Designing a minibinder for low molecular weight phosphotyrosine protein phosphatase

An arginine from the phosphate-binding motif is the landmark of this site on the target, low molecular weight phosphotyrosine protein phosphatase. Beside it runs a largely nonpolar surface, across which lies a two-helix binder of 69 residues. All structures and binding outcomes here are computed, and none has been measured.

Target sequence: MTEAGSKSVLFVCIGNICRSPIAEAVFRKLVTDENVSDNWAIDSSAVSDWNVGRPPDPRAVSCLRNHGISTAHTARQIIREDFATFDYILCMYESNLRDLNRKSNQVKNCIVKIELLGSYDP

Starting binder: QRFLTSEERRIARLFRRFVRWLIEVFRDLIEELRRRRKNAGDGQMSEEDRAFLREIEAPFMELLRNRRQ

Backbone model:
Amino acid sequence: MTEAGSKSVLFVCIGNICRSPIAEAVFRKLVTDENVSDNWAIDSSAVSDWNVGRPPDPRAVSCLRNHGISTAHTARQIIREDFATFDYILCMYESNLRDLNRKSNQVKNCIVKIELLGSYDP
Amino acid sequence: QRFLTSEERRIARLFRRFVRWLIEVFRDLIEELRRRRKNAGDGQMSEEDRAFLREIEAPFMELLRNRRQ
């Protein structure tokens, strides 16, 4: 039996080669292990354009592999359409949250919930 | 006075489990890099490698700080 509704989540960090690809890979593995992956669209992106086109850092890939988690991602910068298409944008830093909220205020029909990852661990 | 729906509660629980696993992954990455640095003894990491370690430690420390609140 499938869960109700499809959801989408975008993980964001400054460069999109370490922190957000790790988050993306862990979340994808979690939902896959729980048999709810069909309910989720999952991606990650960067605030900056510093690493556009690069794969995840090898040290991040190695650590994920030790946890039984594979990753394949190409760094990309967040675009205006992301704020209109994702249900959740999750980031780690308060400063990233402020920047993302500022950007989202410039987007028509923005329904996204922009939140800190740490807000979910009481 | 907004109440969470059943779906929103389920998603919040999923994100909680996710964050707990993510913290474990970051902790293991940081500890492995710190261990390799210590075991190298007088060996030196490049400035880029040191910057990388600092970059990943900051978000981990931020996650831990938020758990206390």

Each variant is made from the parent, meaning the best design so far, and compared with it. Replacements are always in the binder, and each contact names the binder's residue first and its target partners second.

1. Binder Phe52 rests on target Cys18, Asp57 and Arg59, Glu62 on Tyr93 and Asn66 on Gly118, while Ile23 grazes Asp121. Does I23H+F52D+E62N+N66L leave affinity intact? Prediction: yes, it is about the same, and the parent stays. Asp52 forms a salt bridge with Arg59 and His23 a hydrogen bond with Asp121, while positions 62 and 66 loosen. The new polar bonds may offset the lost packing.

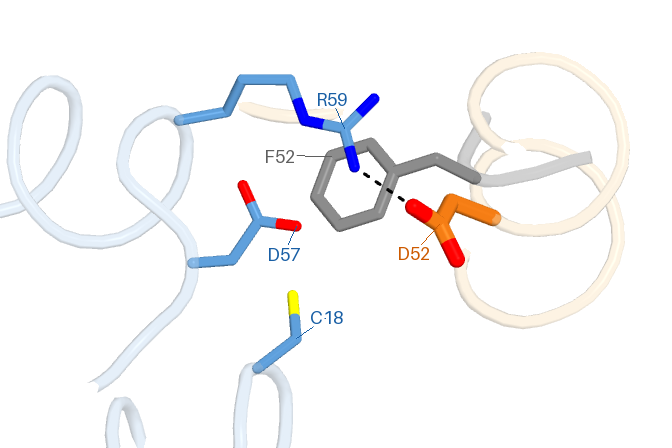
F52D is shown near target Cys18, Asp57 and Arg59, with the old side chain gray, the new one orange and the target's residues blue. The close-ups each come from a single predicted structure, whose polar contacts are dashed; some don't hold up in repeat predictions, and the text doesn't count them.

2. Binder Leu14 nestles among target Phe27, Leu30, Val31 and Trp40, and Glu7 pairs with Lys7. Glu24 skims His67, and Leu33 skims Arg59. True or false: E7Q+L14Y+E24D+L33S makes a weaker binder. Prediction: true, it becomes weaker and is dropped. Tyr14 keeps Leu30 but trades its other partners for Glu34 and Val36, and Gln7 forms no salt bridge. The larger ring may fit poorly, though its effect is not isolated.

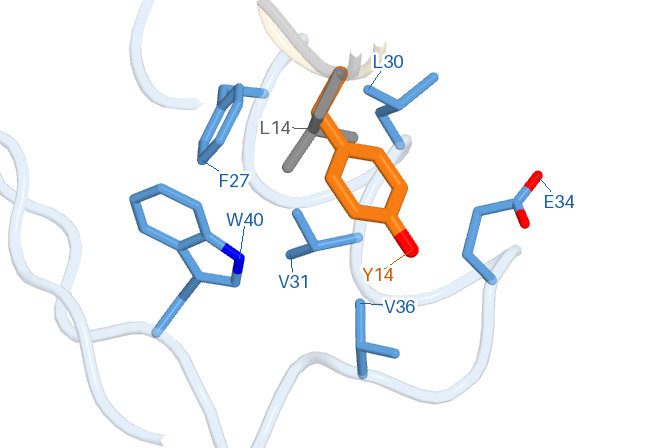
L14Y is shown with target Phe27, Leu30, Glu34 and Trp40.

3. Binder Ala12 touches target Tyr120, Arg17 pairs with Glu34, Val25 leans on His67, and Glu55 brushes Arg19. Is a colleague right to expect poorer binding from A12S+R17M+V25S+E55D? Prediction: yes, far poorer, so the parent stays. Both serines make only glancing contact, and Met17 exchanges the salt bridge for contact with Leu30. Losing nonpolar packing and a charge pair along the same helix probably adds up.

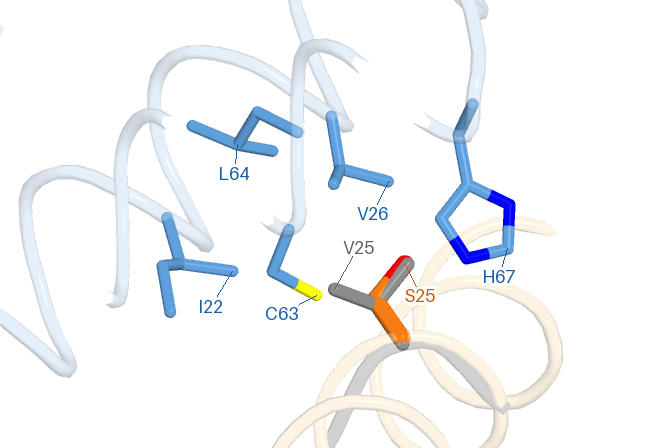
V25S is shown with target Val26, Cys63 and His67.

4. Binder Phe15 sits among target Phe27, Trp40, Tyr88, Leu90 and Tyr120. Phe26 covers Arg19, Ile22 and Met92, Leu29 meets Cys63, and Phe52 lies on Cys18, Asp57 and Arg59. Does affinity survive F15L+F26K+L29P+F52H? Prediction: no, it drops sharply, and the variant is discarded. No reliable bound arrangement emerges, so new contacts cannot be read. Plausibly, proline disrupts the first helix and lysine puts a charge where a ring was sheltered.

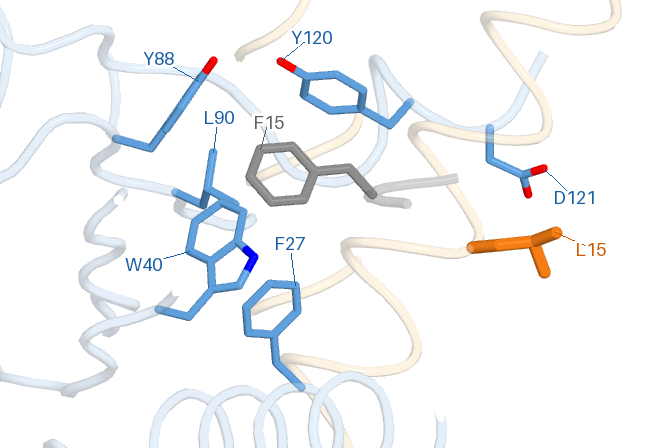
F15L, with the variant laid onto the parent's pose, is shown near target Phe27, Trp40 and Tyr88.

5. Binder Leu14 and Phe15 share target Phe27 and Trp40, Leu22 touches Ile22 and Ala23, and Leu63 touches Met92 and Leu117. True or false: L14K+F15M+L22F+L63A weakens binding. Prediction: false; binding barely shifts, and the parent stays. Met15 keeps the old ring's partners, and Lys14 lies along Trp40 while pairing with Glu34. Ala63 loses contact, but Phe22 reaches Met92 and Leu117, perhaps compensating from the other helix.

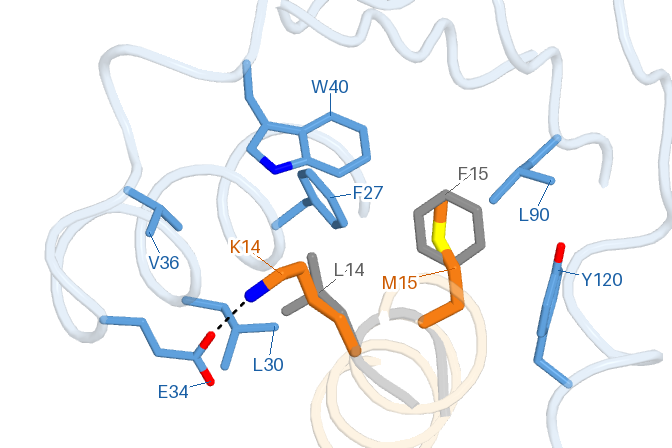
F15M and L14K are shown with target Phe27, Glu34, Trp40 and Tyr120.

6. Binder Arg16 lies on target Tyr120 and Pro122, Trp21 spans Val26, Lys29, Leu30 and Ile69, and Glu55 grazes Arg19. Does R16S+W21L+E55M bind more poorly, as a colleague suspects? Prediction: no, binding is comparable, and the parent is kept. Leu21 retains only Val26, Ser16 hydrogen-bonds to the Asp121 backbone, and Met55 meets Cys18 and Arg19. The tryptophan's broad footprint seems dispensable in this combination.

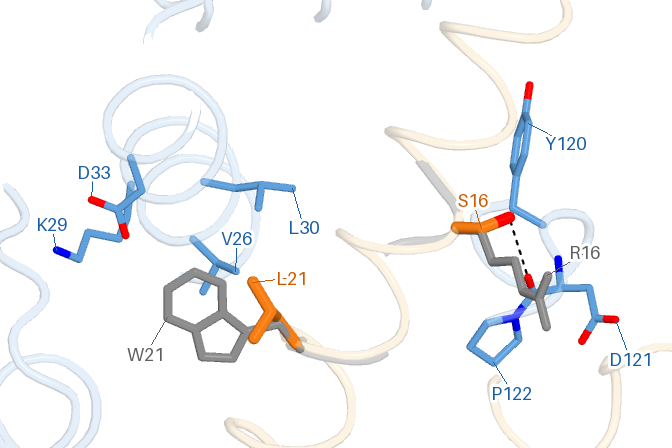
W21L and R16S are shown with target Val26, Leu30, Tyr120 and Asp121.

7. Binder Ile11 touches target Lys7, Trp40 and Tyr88, and Asn66 touches Gly118. Arg16 lies on Tyr120 and Pro122, and Trp21 covers the patch around Val26. Does I11T+R16A+W21M+N66Q preserve affinity? Prediction: yes, affinity is intact, and the parent is unchanged. Thr11 keeps Trp40 and Tyr88, Met21 keeps Val26 and Leu30, and Ala16 hardly reaches the target. Gln66 hydrogen-bonds to the backbones of Met92 and Gly118, which may balance the trimmed contacts.

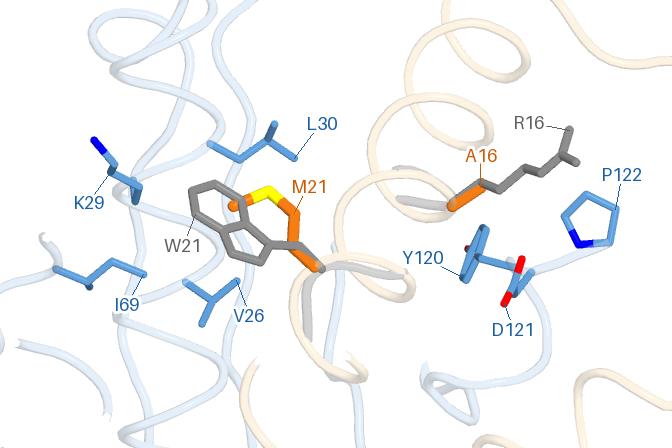
W21M and R16A are shown with target Val26, Leu30, Tyr120 and Pro122.

8. Binder Arg16 contacts target Tyr120 and Pro122, Glu55 skims Arg19, and Glu62 rests on Tyr93. True or false: R16M+E55K+E62R makes a weaker binder. Prediction: false; binding hardly moves, and the parent stays. Met16 and Arg62 keep the same partners, while Lys55 hydrogen-bonds through its backbone to Arg19. Contact with target Tyr93 probably relies on the side chain's carbon stem, since either charge provides it.

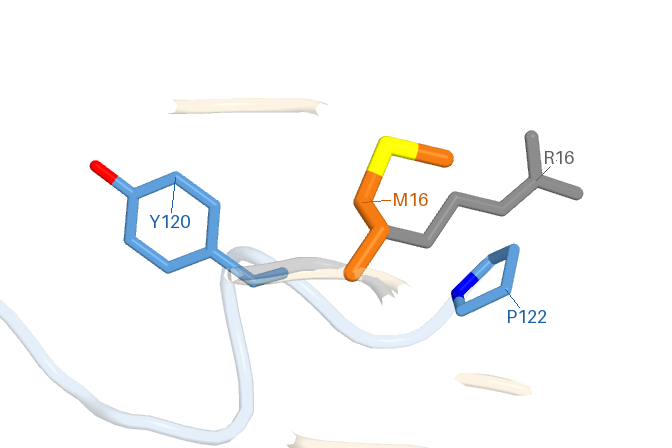
R16M is shown with target Tyr120 and Pro122.

9. Binder Trp21 spans target Val26, Lys29, Leu30 and Ile69, Pro59 touches Arg19 and Met92, and Glu48 has no lasting partner. Is a colleague right to expect poorer binding from W21M+E48S+P59A? Prediction: no, it binds more strongly and becomes the parent. Ser48 hydrogen-bonds to Arg59 through both side chain and backbone. Ala59 still touches Arg19 and adds a backbone hydrogen bond to Tyr93, possibly because removing proline frees an amide. Met21 holds Val26 and Leu30, as it does without a gain in variant 7, so the new hydrogen bonds are the likelier cause.

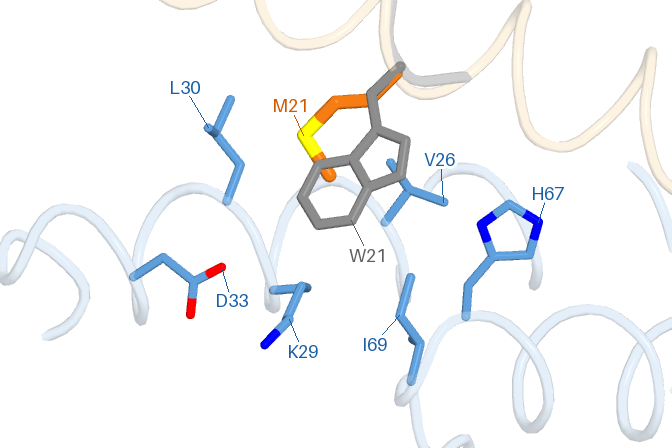
W21M is shown with target Val26, Lys29, Leu30 and Ile69.

10. Binder Phe18 sits among target Phe11, Ala23, Val26, Phe27 and Leu117. Val19 touches Leu117, Leu22 meets Ile22, Ala23 and Val26, and Arg36 brushes Arg59. Does F18L+V19H+L22V+R36K leave affinity unchanged? Prediction: no, affinity actually increases, and all four replacements carry forward. Leu18 keeps the ring's partners, Val22 meets Ala23, Val26 and Leu117, and Lys36 makes no steady contact. His19 hydrogen-bonds to Asp121, and Arg20 regains its salt bridge there. Smaller nonpolar side chains may seat the helix better, though no single replacement can take the credit.

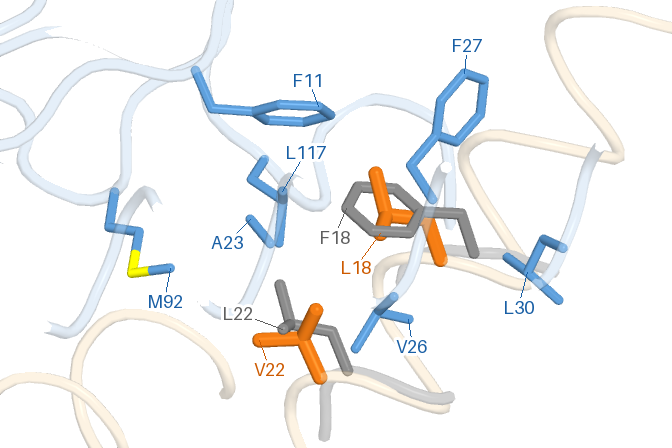
F18L and L22V are shown with target Phe11, Ala23, Val26, Phe27 and Leu117.

11. Binder Asn66 now touches target Leu116 and hydrogen-bonds to the backbones of Met92 and Leu117. Glu24 grazes His67, and Arg50 has no stable partner. True or false: E24R+R50K+N66Q weakens binding. Prediction: false; binding is much the same, and the parent stays. Gln66 bonds to the backbones of Met92 and Gly118, apparently an even trade, while binder positions 24 and 50 remain peripheral.

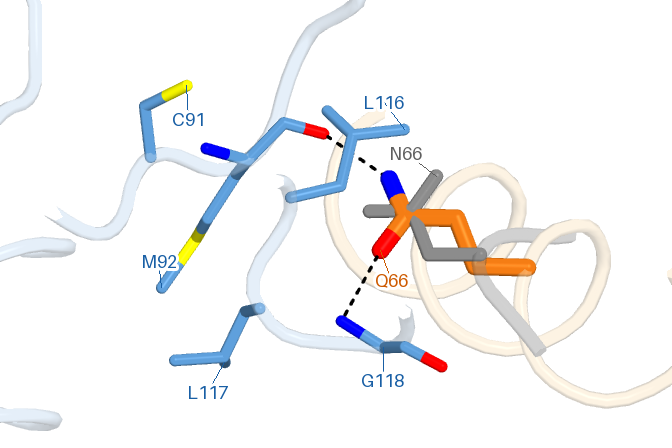
N66Q is shown with target Met92, Leu116, Leu117 and Gly118.

12. Binder Phe26 covers target Arg19, Ile22 and Met92, and Leu29 meets Arg59 and Cys63. Phe52 lies on Cys18, Asp57 and Arg59, and Leu63 on Met92 and Leu117. Does F26I+L29I+F52E+L63K bind more poorly, as a colleague suspects? Prediction: yes, by a wide margin, and it is dropped. Ile26 and Lys63 scarcely reach the target, while Ile29 touches Ala60 and Cys63. Glu52 pairs with Arg59 but approaches the like charge of Asp57. Lost packing and repulsion may both contribute, although variant 1 tolerates the shorter aspartate at position 52.

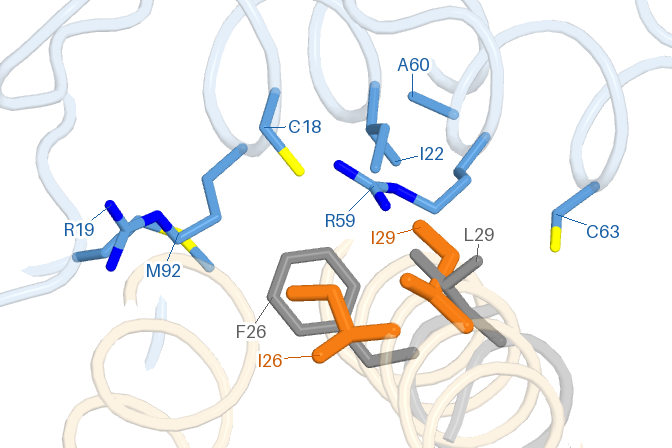
L29I and F26I are shown with target Arg19, Ile22, Cys63 and Met92.

13. Binder His19 hydrogen-bonds to target Asp121, Glu55 now pairs with Arg19, and Asn66 bonds to the Met92 and Leu117 backbones. Does H19V+E55M+N66Q leave affinity intact? Prediction: yes, it holds level, and the parent is kept. Val19 rests on Leu117 and Asp121, Met55 covers Cys18 and Arg19, and Gln66 bonds to the Met92 and Gly118 backbones. Packing seems able to replace these polar links, which suggests that binder His19 alone does not explain the gain in variant 10.

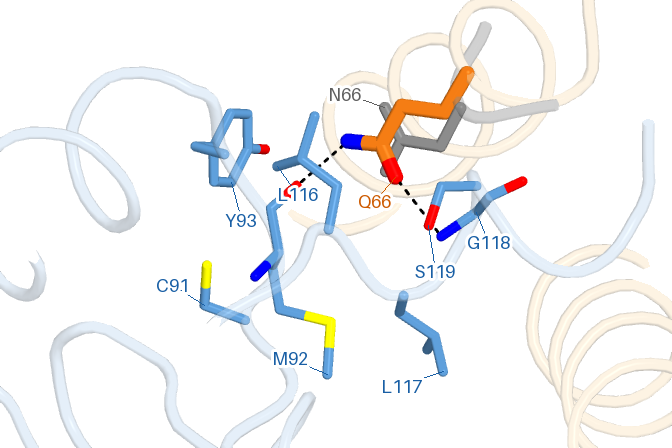
N66Q is shown with target Met92, Tyr93, Leu117 and Gly118.

14. Binder Phe15 occupies the aromatic pocket around target Trp40, and Leu63 touches Met92 and Leu117. Arg17 pairs with Glu34, and Arg67 with Asp121. True or false: F15Y+R17K+L63K+R67G makes a weaker binder. Prediction: true, it becomes weaker, and the parent stays. Tyr15 and Lys17 keep their partners, but Lys63 makes only faint contact and Gly67 loses the salt bridge. Those losses may be responsible, though burying a tyrosine hydroxyl could also carry a cost.

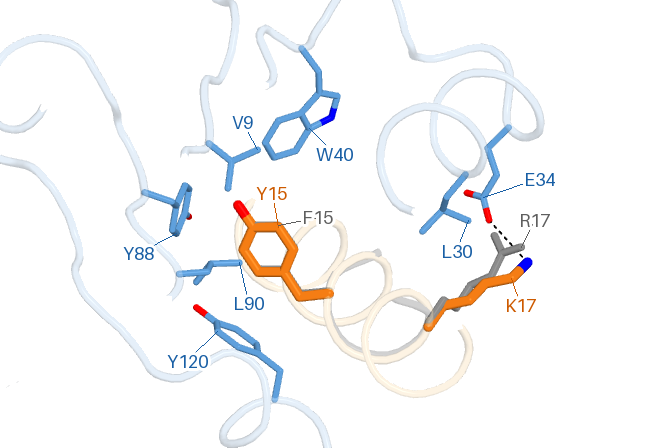
F15Y and R17K are shown with target Glu34, Trp40, Tyr88 and Tyr120.

15. Binder Arg16 touches target Asp121, Arg67 pairs with that same aspartate, Leu63 meets Met92 and Leu117, and Glu24 skims His67. Is a colleague right to expect poorer binding from R16G+E24R+L63E+R67K? Prediction: no, binding is comparable, and the parent is unchanged. Glu63 still reaches Met92 and Lys67 lies against Asp121, while Gly16 and Arg24 make slight contact. Neither leucine at binder position 63 nor the salt bridge from position 67 appears essential.

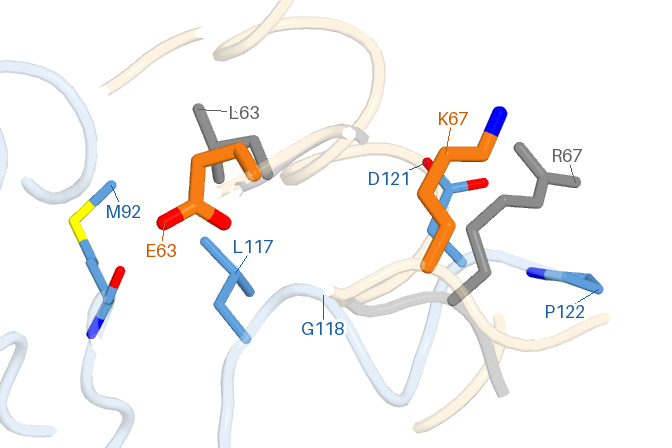
R67K and L63E are shown with target Met92, Leu117 and Asp121.

16. Binder Phe52 lies on target Cys18, Asp57 and Arg59, Arg16 on Asp121 and Glu62 on Tyr93, while Ala58 just brushes Tyr93. Does affinity survive R16Y+F52I+A58M+E62L? Prediction: yes, it is about the same, and the parent stays. Ile52 keeps Cys18 and Arg59, Tyr16 adds Pro122, and Met58 and Leu62 both meet Tyr93. Ala59 loses its backbone bond to Tyr93, perhaps cancelling any benefit from the added nonpolar contact.

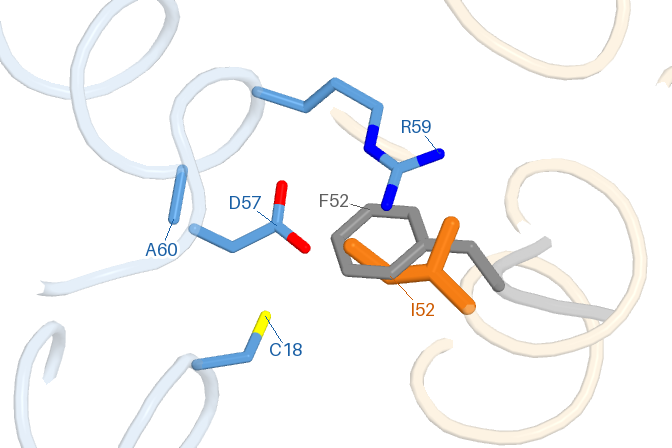
F52I is shown with target Cys18, Asp57 and Arg59.

17. Binder Val22 touches target Ala23, Val26 and Leu117, Val25 touches Ile22, Leu64 and His67, and Asn66 bonds to the Met92 and Leu117 backbones. Does V22T+V25I+N66Q bind more poorly, as a colleague suspects? Prediction: no, binding is similar, and the parent is kept. Thr22 retains only Leu117, Gln66 bonds to the Met92 and Gly118 backbones, and Ile25 keeps all of valine's partners. Set beside the serine of variant 3, this suggests that binder position 25 suits a branched nonpolar side chain.

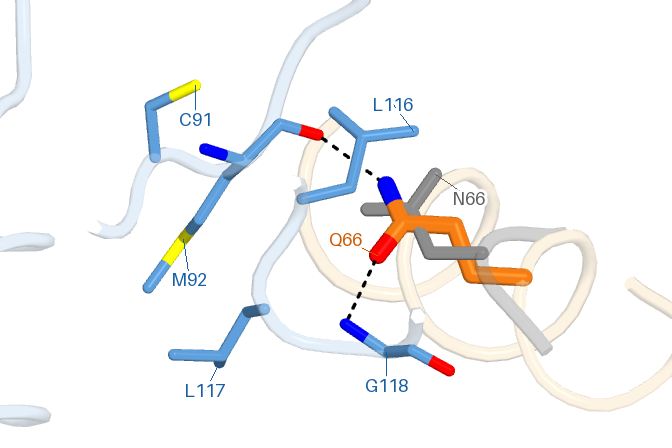
N66Q is shown with target Cys91, Met92, Leu116 and Gly118.

The best design overall is variant 10, which carries W21M+E48S+P59A together with F18L+V19H+L22V+R36K. It is predicted to bind far better than the starting binder, and its interface is modelled with confidence.

Final binder: QRFLTSEERRIARLFRRLHRMVIEVFRDLIEELRRKRKNAGDGQMSESDRAFLREIEAAFMELLRNRRQ

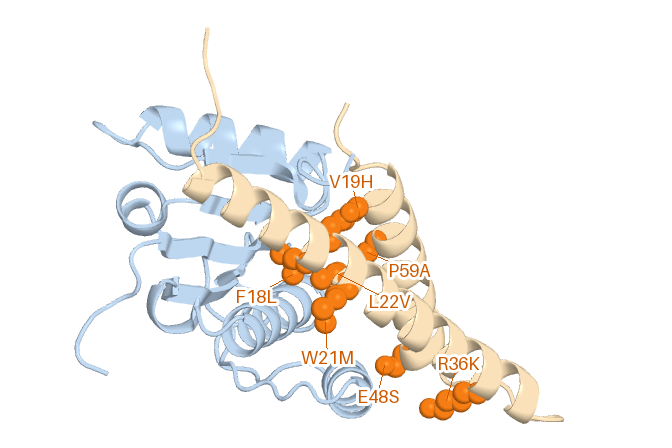
The whole final complex is shown with the target pale blue, the binder pale orange and the side chains that differ from the start as orange spheres.

The predictions favor a nonpolar face on the binder's first helix, with side chains matched to the available space. Position 15 suits phenylalanine or methionine in the pocket around target Trp40. Leucine at 18, methionine at 21 and valine at 22 suit the surface around target Val26, where larger rings seem unnecessary. Further along, the favored choices are valine or isoleucine at 25, phenylalanine at 26 over target Arg19, Ile22 and Met92, and leucine at 29. Because the replacements come in groups, these preferences are inferences.

Around that face, the predictions favor polar partners: binder Arg17 for target Glu34, Ser48 and Asp49 for Arg59, the Ala59 backbone for Tyr93, and an amide side chain at 66 for the backbone near Met92. Binder His19, Arg20 and Arg67 gather around target Asp121, though each of their polar bonds appears replaceable. Binder positions 16, 55 and 62 accept varied chemistry.

The replacements to avoid are those suspected in variants with weaker predicted binding: proline within the first helix, serine at 25, loss of the ring at 26, tyrosine at 14 or 15, loss of the positive charge at 17, lysine at 63, and a glutamate at 52 that reaches toward target Asp57.